# Mutating a minibinder against a Solirubrobacter ACT domain-containing protein

The starting design is a 93-residue minibinder that rests two helices, 1 and 4, against strands and loops of its target, an ACT domain-containing protein from Solirubrobacter. All structures and binding outcomes here are computed predictions, not measurements.

Target: MLLLPPGVAPSSVTRLSVQVLDQPGVLLRVLGICQRRGARVLAMTYAADRIELAVSADERHLNLLRGRLEGAVDVLGVVAR

Starting design: SEAEKRAILVEQLSAILAENRDKIQKLANNTITEKEIEELSNKILKMIEALPPSEIAEKAKKSLELAKKEGSPGSLYKFLKKLANAKLQLEAQ

The predicted pose of the binder on its target:
């Protein structure tokens, strides 16, 4: 169960599945992109060349975030779930 | 069932990416040799040809054959990104 900070509605949470190449720095790169795009990372797991994220961001910022993640080094793909 | 066919395809696409992780990394880092590109392309083609018949398998084969013909690291890497996204899309259904 995802514990939400005050002021974050469950309906405002988007889950992203990120296929990556497991290399040093890819996790930091993915999280850094989230931070720079104003997305609040509520939960993250990283295993088996996959980063799973729960983020809080509005729809426009989310669409821009997805595009930036898609183009990042060692990121193969990004899908919202 | 369609759900079972989809799960099998996702598993097999995942295996293609996982079994070739080290070479895909060399491709992404631009440290891969021309011989290694050819070997990687041929291995992935065999794995795609072993997939159950589907529109995705047919499109993947055609796309890889085009990338092999061009022979560039960039073309093969773009193919692999398309394959990864197709797998993620199937998982999301």
């Amino acid at each position: 169960m995802l514990l939400l900070p005050p002021g974050v509605a469950p309906s405002s949470v988007t889950r992203l599945s990120v296929q990556v190449l497991d290399q040093p720095g890819v996790l930091l790169r993915v999280l850094g992109i989230c931070q720079r795009r104003g997305a609040r990372v509520l939960a993250m797991t990283y295993a088996a060349d996959r980063i799973e994220l729960a983020v809080s961001a509005d729809e426009r910022h989310l669409n821009l975030l997805r595009g930036r993640l898609e183009g990042a080094v060692d990121v193969l793909g990004v899908v919202a779930r | 069932s369609e759900a079972e066919k989809r799960a099998i395809l996702v598993e097999q696409l995942s295996a293609i990416l996982a079994e070739n992780r080290d070479k895909i990394q060399k491709l992404a880092n631009n440290t891969i040799t021309e011989k290694e590109i050819e070997e990687l392309s041929n291995k992935i083609l065999k794995m795609i040809e072993a997939l159950p018949p589907s529109e995705i398998a047919e499109k993947a084969k055609k796309s890889l054959e085009l990338a092999k013909k061009e022979g560039s690291p960039g073309s093969l890497y773009k193919f692999l990104k398309k394959l990864a996204n197709a797998k993620l899309q199937l998982e999301a259904q």

On binder helix 1, L17, I24 and Q25 lie against target Q19, L21 and Q23, while R21 pairs with target D49. On helix 4, Y77, K81 and A84 surround target L76, L88 covers the neighboring strand surface, and E91 pairs with target R50.

Each design is compared with the parent sequence, the best so far. Mutated positions always belong to the binder.

## Design 1: L to T at position 88

What does a small polar side chain do here?

Result: Predicted affinity decreases sharply. L88 on helix 4 touches target Q19, R50 and G77 through V79, but with threonine the model cannot place the binder reliably. Threonine is probably too short and polar to cover this patch.

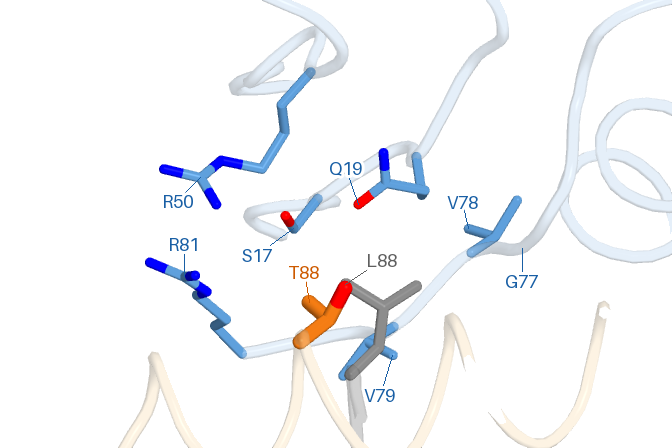
Position 88, L to T, with the old side chain gray, the new one orange, and target residues, including Q19, R50 and G77 through V79, blue. Here and below, any dashes link polar atoms that lie close in one sampled model; the text counts only contacts that most of the models share.

## Design 2: A to V at position 92

How does valine fare near the end of helix 4?

Result: The mutation is predicted to be strongly deleterious. A92 only grazes target V79 and A80, and the variant has no dependable placement. That light contact explains little, though branched valine suits helices less well than alanine.

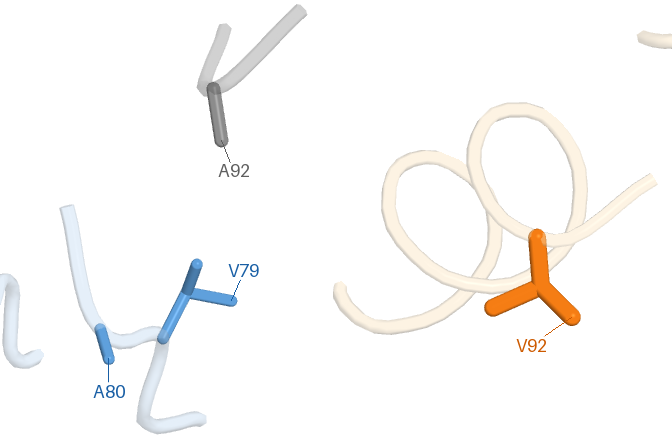
Position 92, A to V, overlaid on the parent pose beside target V79 and A80.

## Design 3: I to Y at position 24, E to D at position 91

What follows from an aromatic ring and a shorter acid?

Result: Together they are expected to reduce affinity greatly. The parent's I24 rests on target L21 and its E91 forms a salt bridge with target R50; the variant's pose is uncertain. Crowding at 24 or lost reach at 91 could contribute.

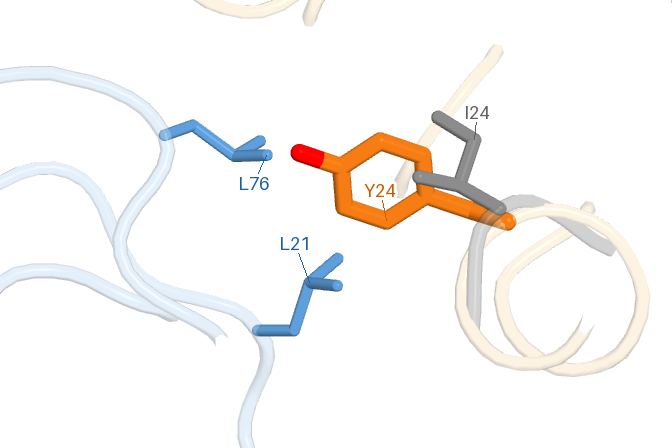
Position 24, I to Y, overlaid on the parent pose near target L21 and L76.

## Design 4: L to G at position 17

What happens when this side chain is removed?

Result: Predicted affinity falls steeply. L17 lies against target Q19, and with glycine no reliable complex emerges. Glycine offers no side chain for that contact and may also loosen helix 1.

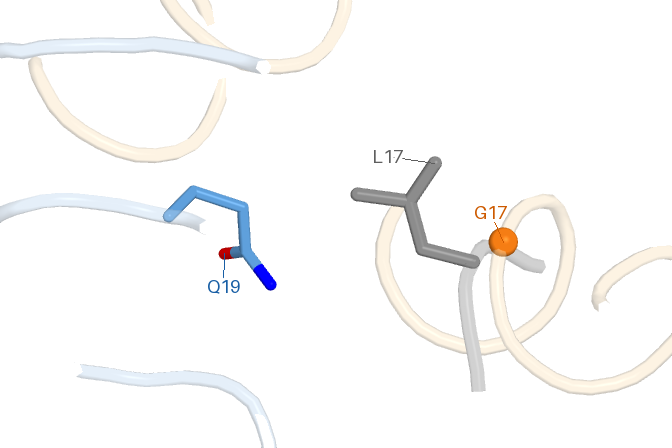
Position 17, L to G, beside target Q19.

## Design 5: K to A at position 87

What does removing this positive charge do?

Result: The mutation is predicted to be deleterious. K87 sits near the like charge of target R50 but hydrogen-bonds to target Q19. Alanine makes no lasting contact, and binder N85 loses its hydrogen bond to target E70. Lysine's interactions seem to outweigh any repulsion.

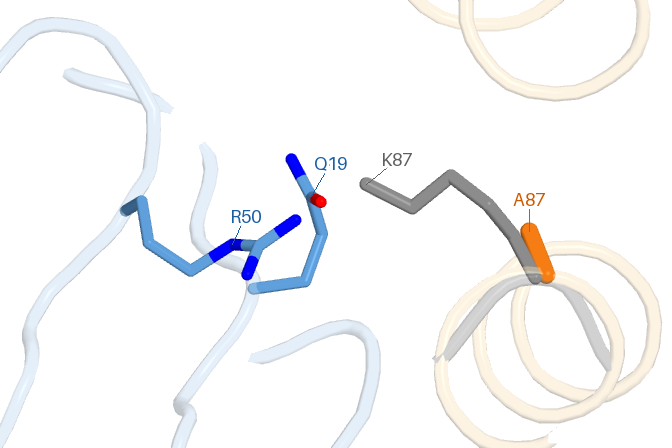
Position 87, K to A, near target Q19 and R50.

## Design 6: L to I at position 17, I to N at position 24

How does helix 1 respond to an isomer and an amide?

Result: Predicted affinity decreases. I17 still meets target Q19, but N24 only brushes target L21. Binder Q25 also loses touch with L21, and the bond from N85 to target E70 disappears. Poorer nonpolar cover of L21 is plausible, although neither mutation is tested alone.

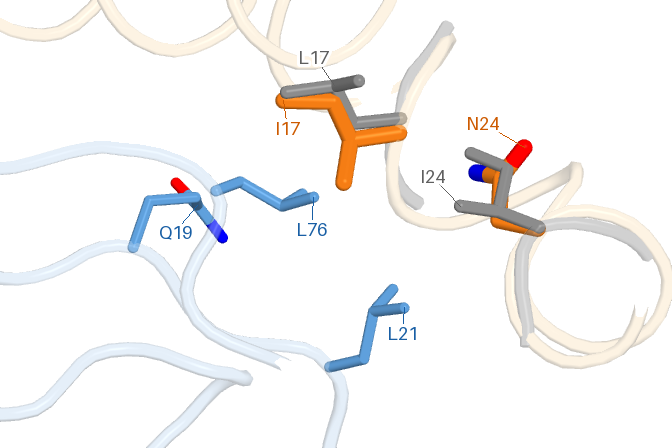
Positions 17, L to I, and 24, I to N, with target Q19, L21 and L76.

## Design 7: Q to K at position 25, K to D at position 87

What happens when one charge is added and another reversed?

Result: A large decrease in affinity is predicted, and the pose becomes uncertain. In the parent, Q25 touches target L21 and hydrogen-bonds to target Q23 and D74, while K87 bonds to target Q19. The new charges might seem to complement target D74 and R50, but nearby opposite charges do not guarantee a fit.

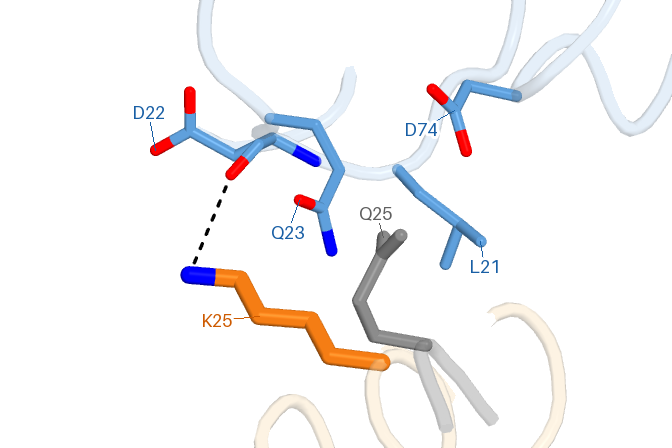
Position 25, Q to K, near target L21, D22, Q23 and D74.

## Design 8: Q to I at position 25

How does a nonpolar side chain compare with the amide?

Result: The mutation is predicted to be beneficial and enters the parent sequence. I25 gives up the hydrogen bonds to target Q23 and D74 but stays against L21 and Q23. Binder R21, Y77 and K81 gain bonds to the backbone of target D22, V73 and A72 respectively, while N85 loses its bond to E70. Isoleucine may seat better against this partly nonpolar loop.

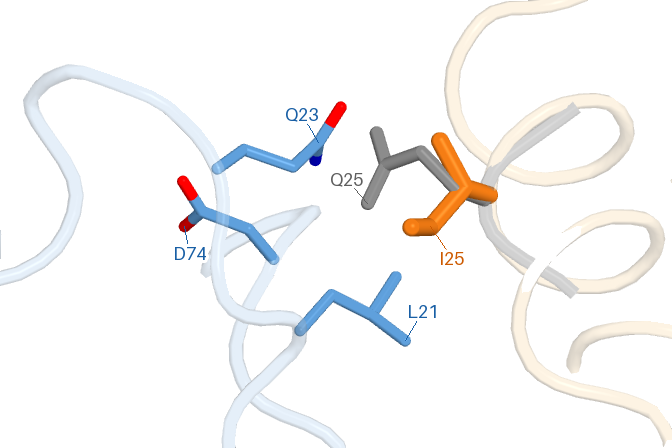
Position 25, Q to I, with target L21, Q23 and D74.

## Design 9: A to F at position 84

What does a large ring do in the middle of helix 4's contact face?

Result: Predicted affinity increases, and F84 is carried forward. Like alanine, it touches target L76. Binder L17 now nestles against target Q19, D49 and L76, although R21 loses its backbone bond to target D22. The ring probably fills space and tightens the packing around L76.

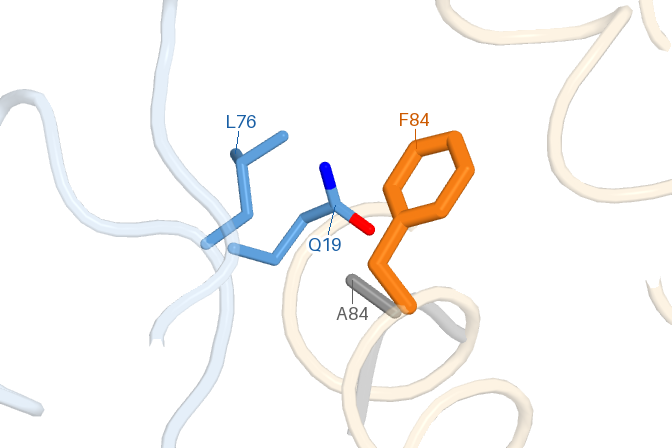
Position 84, A to F, beside target Q19 and L76.

## Design 10: E to D at position 91

How does the shorter acid behave alone?

Result: It is expected to reduce affinity markedly. Both acids form the salt bridge with target R50, so the contacts do not explain the loss. Aspartate's weaker helix preference may matter. This mutation could also account for design 3, leaving the effect of Y24 unknown.

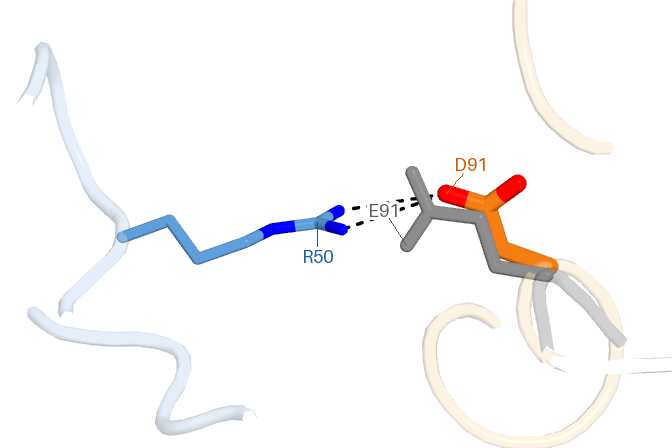
Position 91, E to D, facing target R50.

## Design 11: K to R at positions 81 and 87

What changes when both lysines become arginines?

Result: The pair is predicted to be strongly deleterious. K81 hydrogen-bonds to the backbone of target E70, A72 and V75; R81 keeps only the latter two bonds and touches G71. R87 retains the bond to target Q19, still near R50. Binder L17 loses contact with target D49, and Y77 its bond to target V73. The bulkier groups may shift the interface, but their individual effects are unresolved.

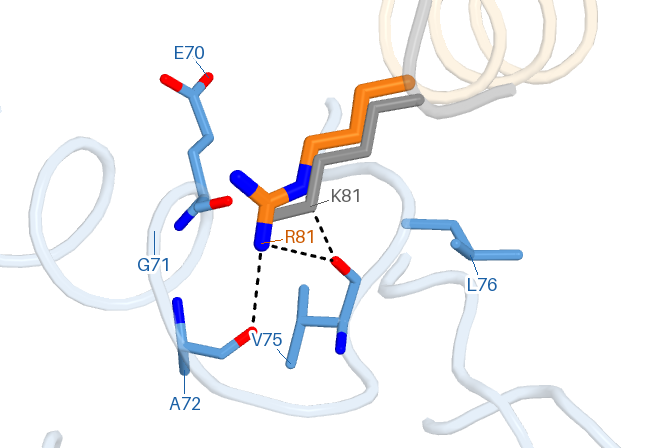
Position 81, K to R, with target E70, G71, A72, V75 and L76.

## Design 12: Y to H at position 77, N to T at position 85

What comes of these two polar substitutions on helix 4?

Result: They are expected to enhance affinity, and both join the parent sequence. H77 keeps tyrosine's hydrogen bond to the backbone of target V73 and leans on V73 instead of L76. T85 gives up asparagine's backbone bond to target V78 and only skims L76 through V79. The contacts offer no clear explanation, and neither mutation can be credited alone.

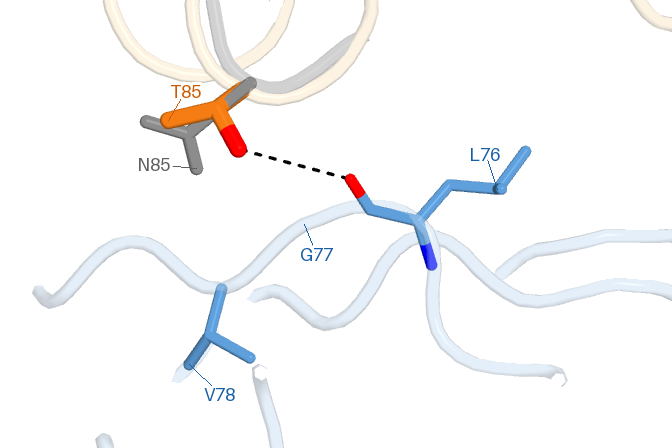
Position 85, N to T, near target L76, G77 and V78.

## Design 13: N to T at position 29

How does a hydroxyl compare with an amide here?

Result: The mutation is predicted to be neutral and is not kept. N29 on helix 1 hydrogen-bonds to target Q23, whereas threonine makes only slight contact. That bond appears to contribute little.

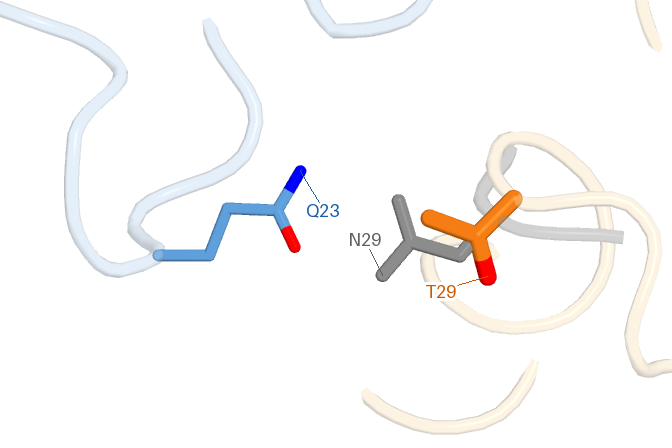
Position 29, N to T, beside target Q23.

## Design 14: R to K at position 21

Does the type of positive side chain matter here?

Result: Predicted affinity is about unchanged, and the parent keeps R21. Lysine preserves the salt bridge with target D49 without arginine's additional packing, suggesting that charge matters more than shape.

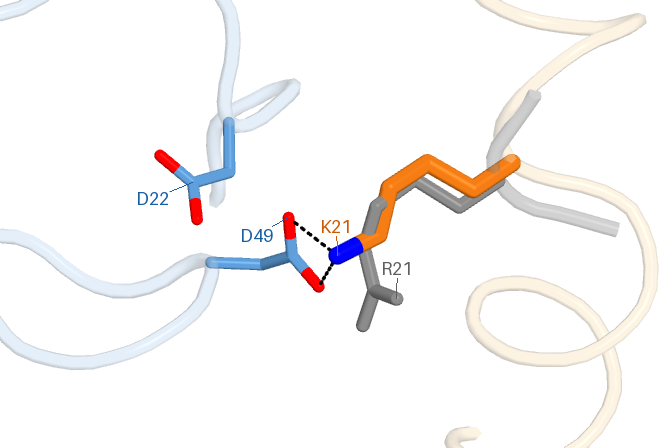
Position 21, R to K, near target D22 and D49.

## Design 15: L to K at position 17

What does a positive charge do at this site?

Result: Predicted affinity drops greatly, with no trustworthy pose. L17 sits among target Q19, D49 and L76. Despite the nearby acid, partly burying a charge in place of leucine is probably costly.

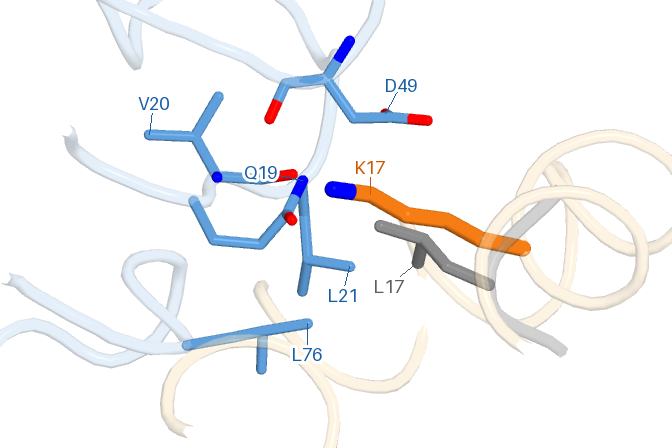
Position 17, L to K, overlaid on the parent pose near target Q19, L21, D49 and L76.

## Design 16: L to M at position 17, A to M at position 92

How do two flexible, nonpolar side chains fare?

Result: The combination is predicted to be highly deleterious. In the parent, L17 meets target Q19, D49 and L76, while A92 grazes target V79; the variant cannot be placed reliably. Both positions fare poorly in earlier single mutations, so either could be responsible.

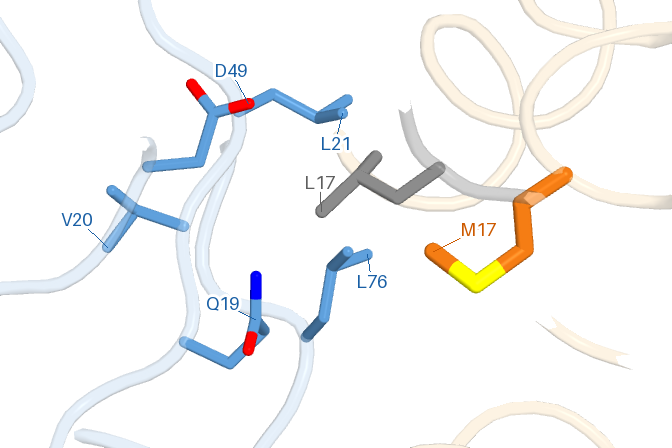
Position 17, L to M, near target Q19, L21, D49 and L76.

## Design 17: K to L at position 81

What happens with a nonpolar side chain here?

Result: The mutation is expected to reduce affinity severely, leaving the pose uncertain. K81 lies on target L76 and hydrogen-bonds to the backbone of target E70 and A72. Leucine could supply nonpolar contact, but its side chain cannot make those bonds, which likely anchor helix 4.

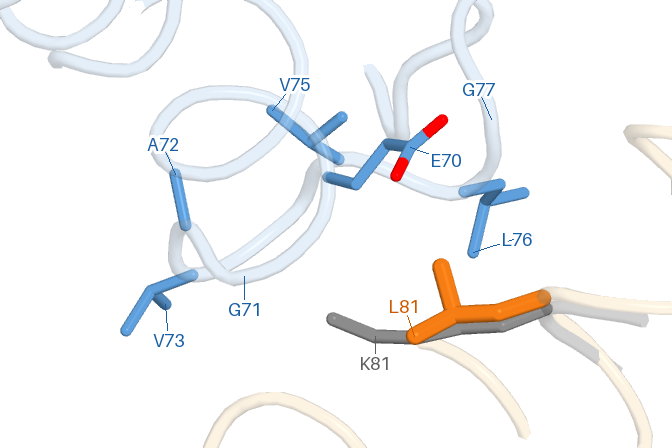
Position 81, K to L, beside target E70 through V73 and V75 through G77.

## The final design

Design 12 is the best overall, carrying I25, H77, F84 and T85. Its predicted affinity is far higher than the starting design's, and its interface is modelled with confidence.

Final design: SEAEKRAILVEQLSAILAENRDKIIKLANNTITEKEIEELSNKILKMIEALPPSEIAEKAKKSLELAKKEGSPGSLHKFLKKLFTAKLQLEAQ

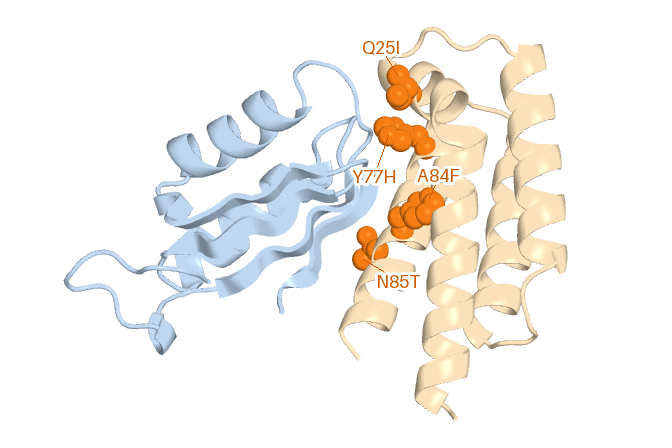
The final complex, with the target pale blue, the binder pale orange, and side chains that differ from the start as orange spheres.

## What this target wants

The predictions favor a nonpolar center: binder L17 and F84 against target Q19 and L76, L88 over target G77 through V79, and I24 and I25 against target L21. Around it, they favor K81 bonding to the target backbone, K87 reaching target Q19, E91 pairing with target R50, and arginine or lysine at 21 facing target D49. H77 and T85 are favored as a pair, while position 29 accepts asparagine or threonine.

They argue against glycine or lysine at 17, leucine at 81, alanine at 87, threonine at 88 and valine at 92. Even conservative mutations call for caution: aspartate at 91, or arginines at both 81 and 87, preserve charge yet sharply lower predicted affinity.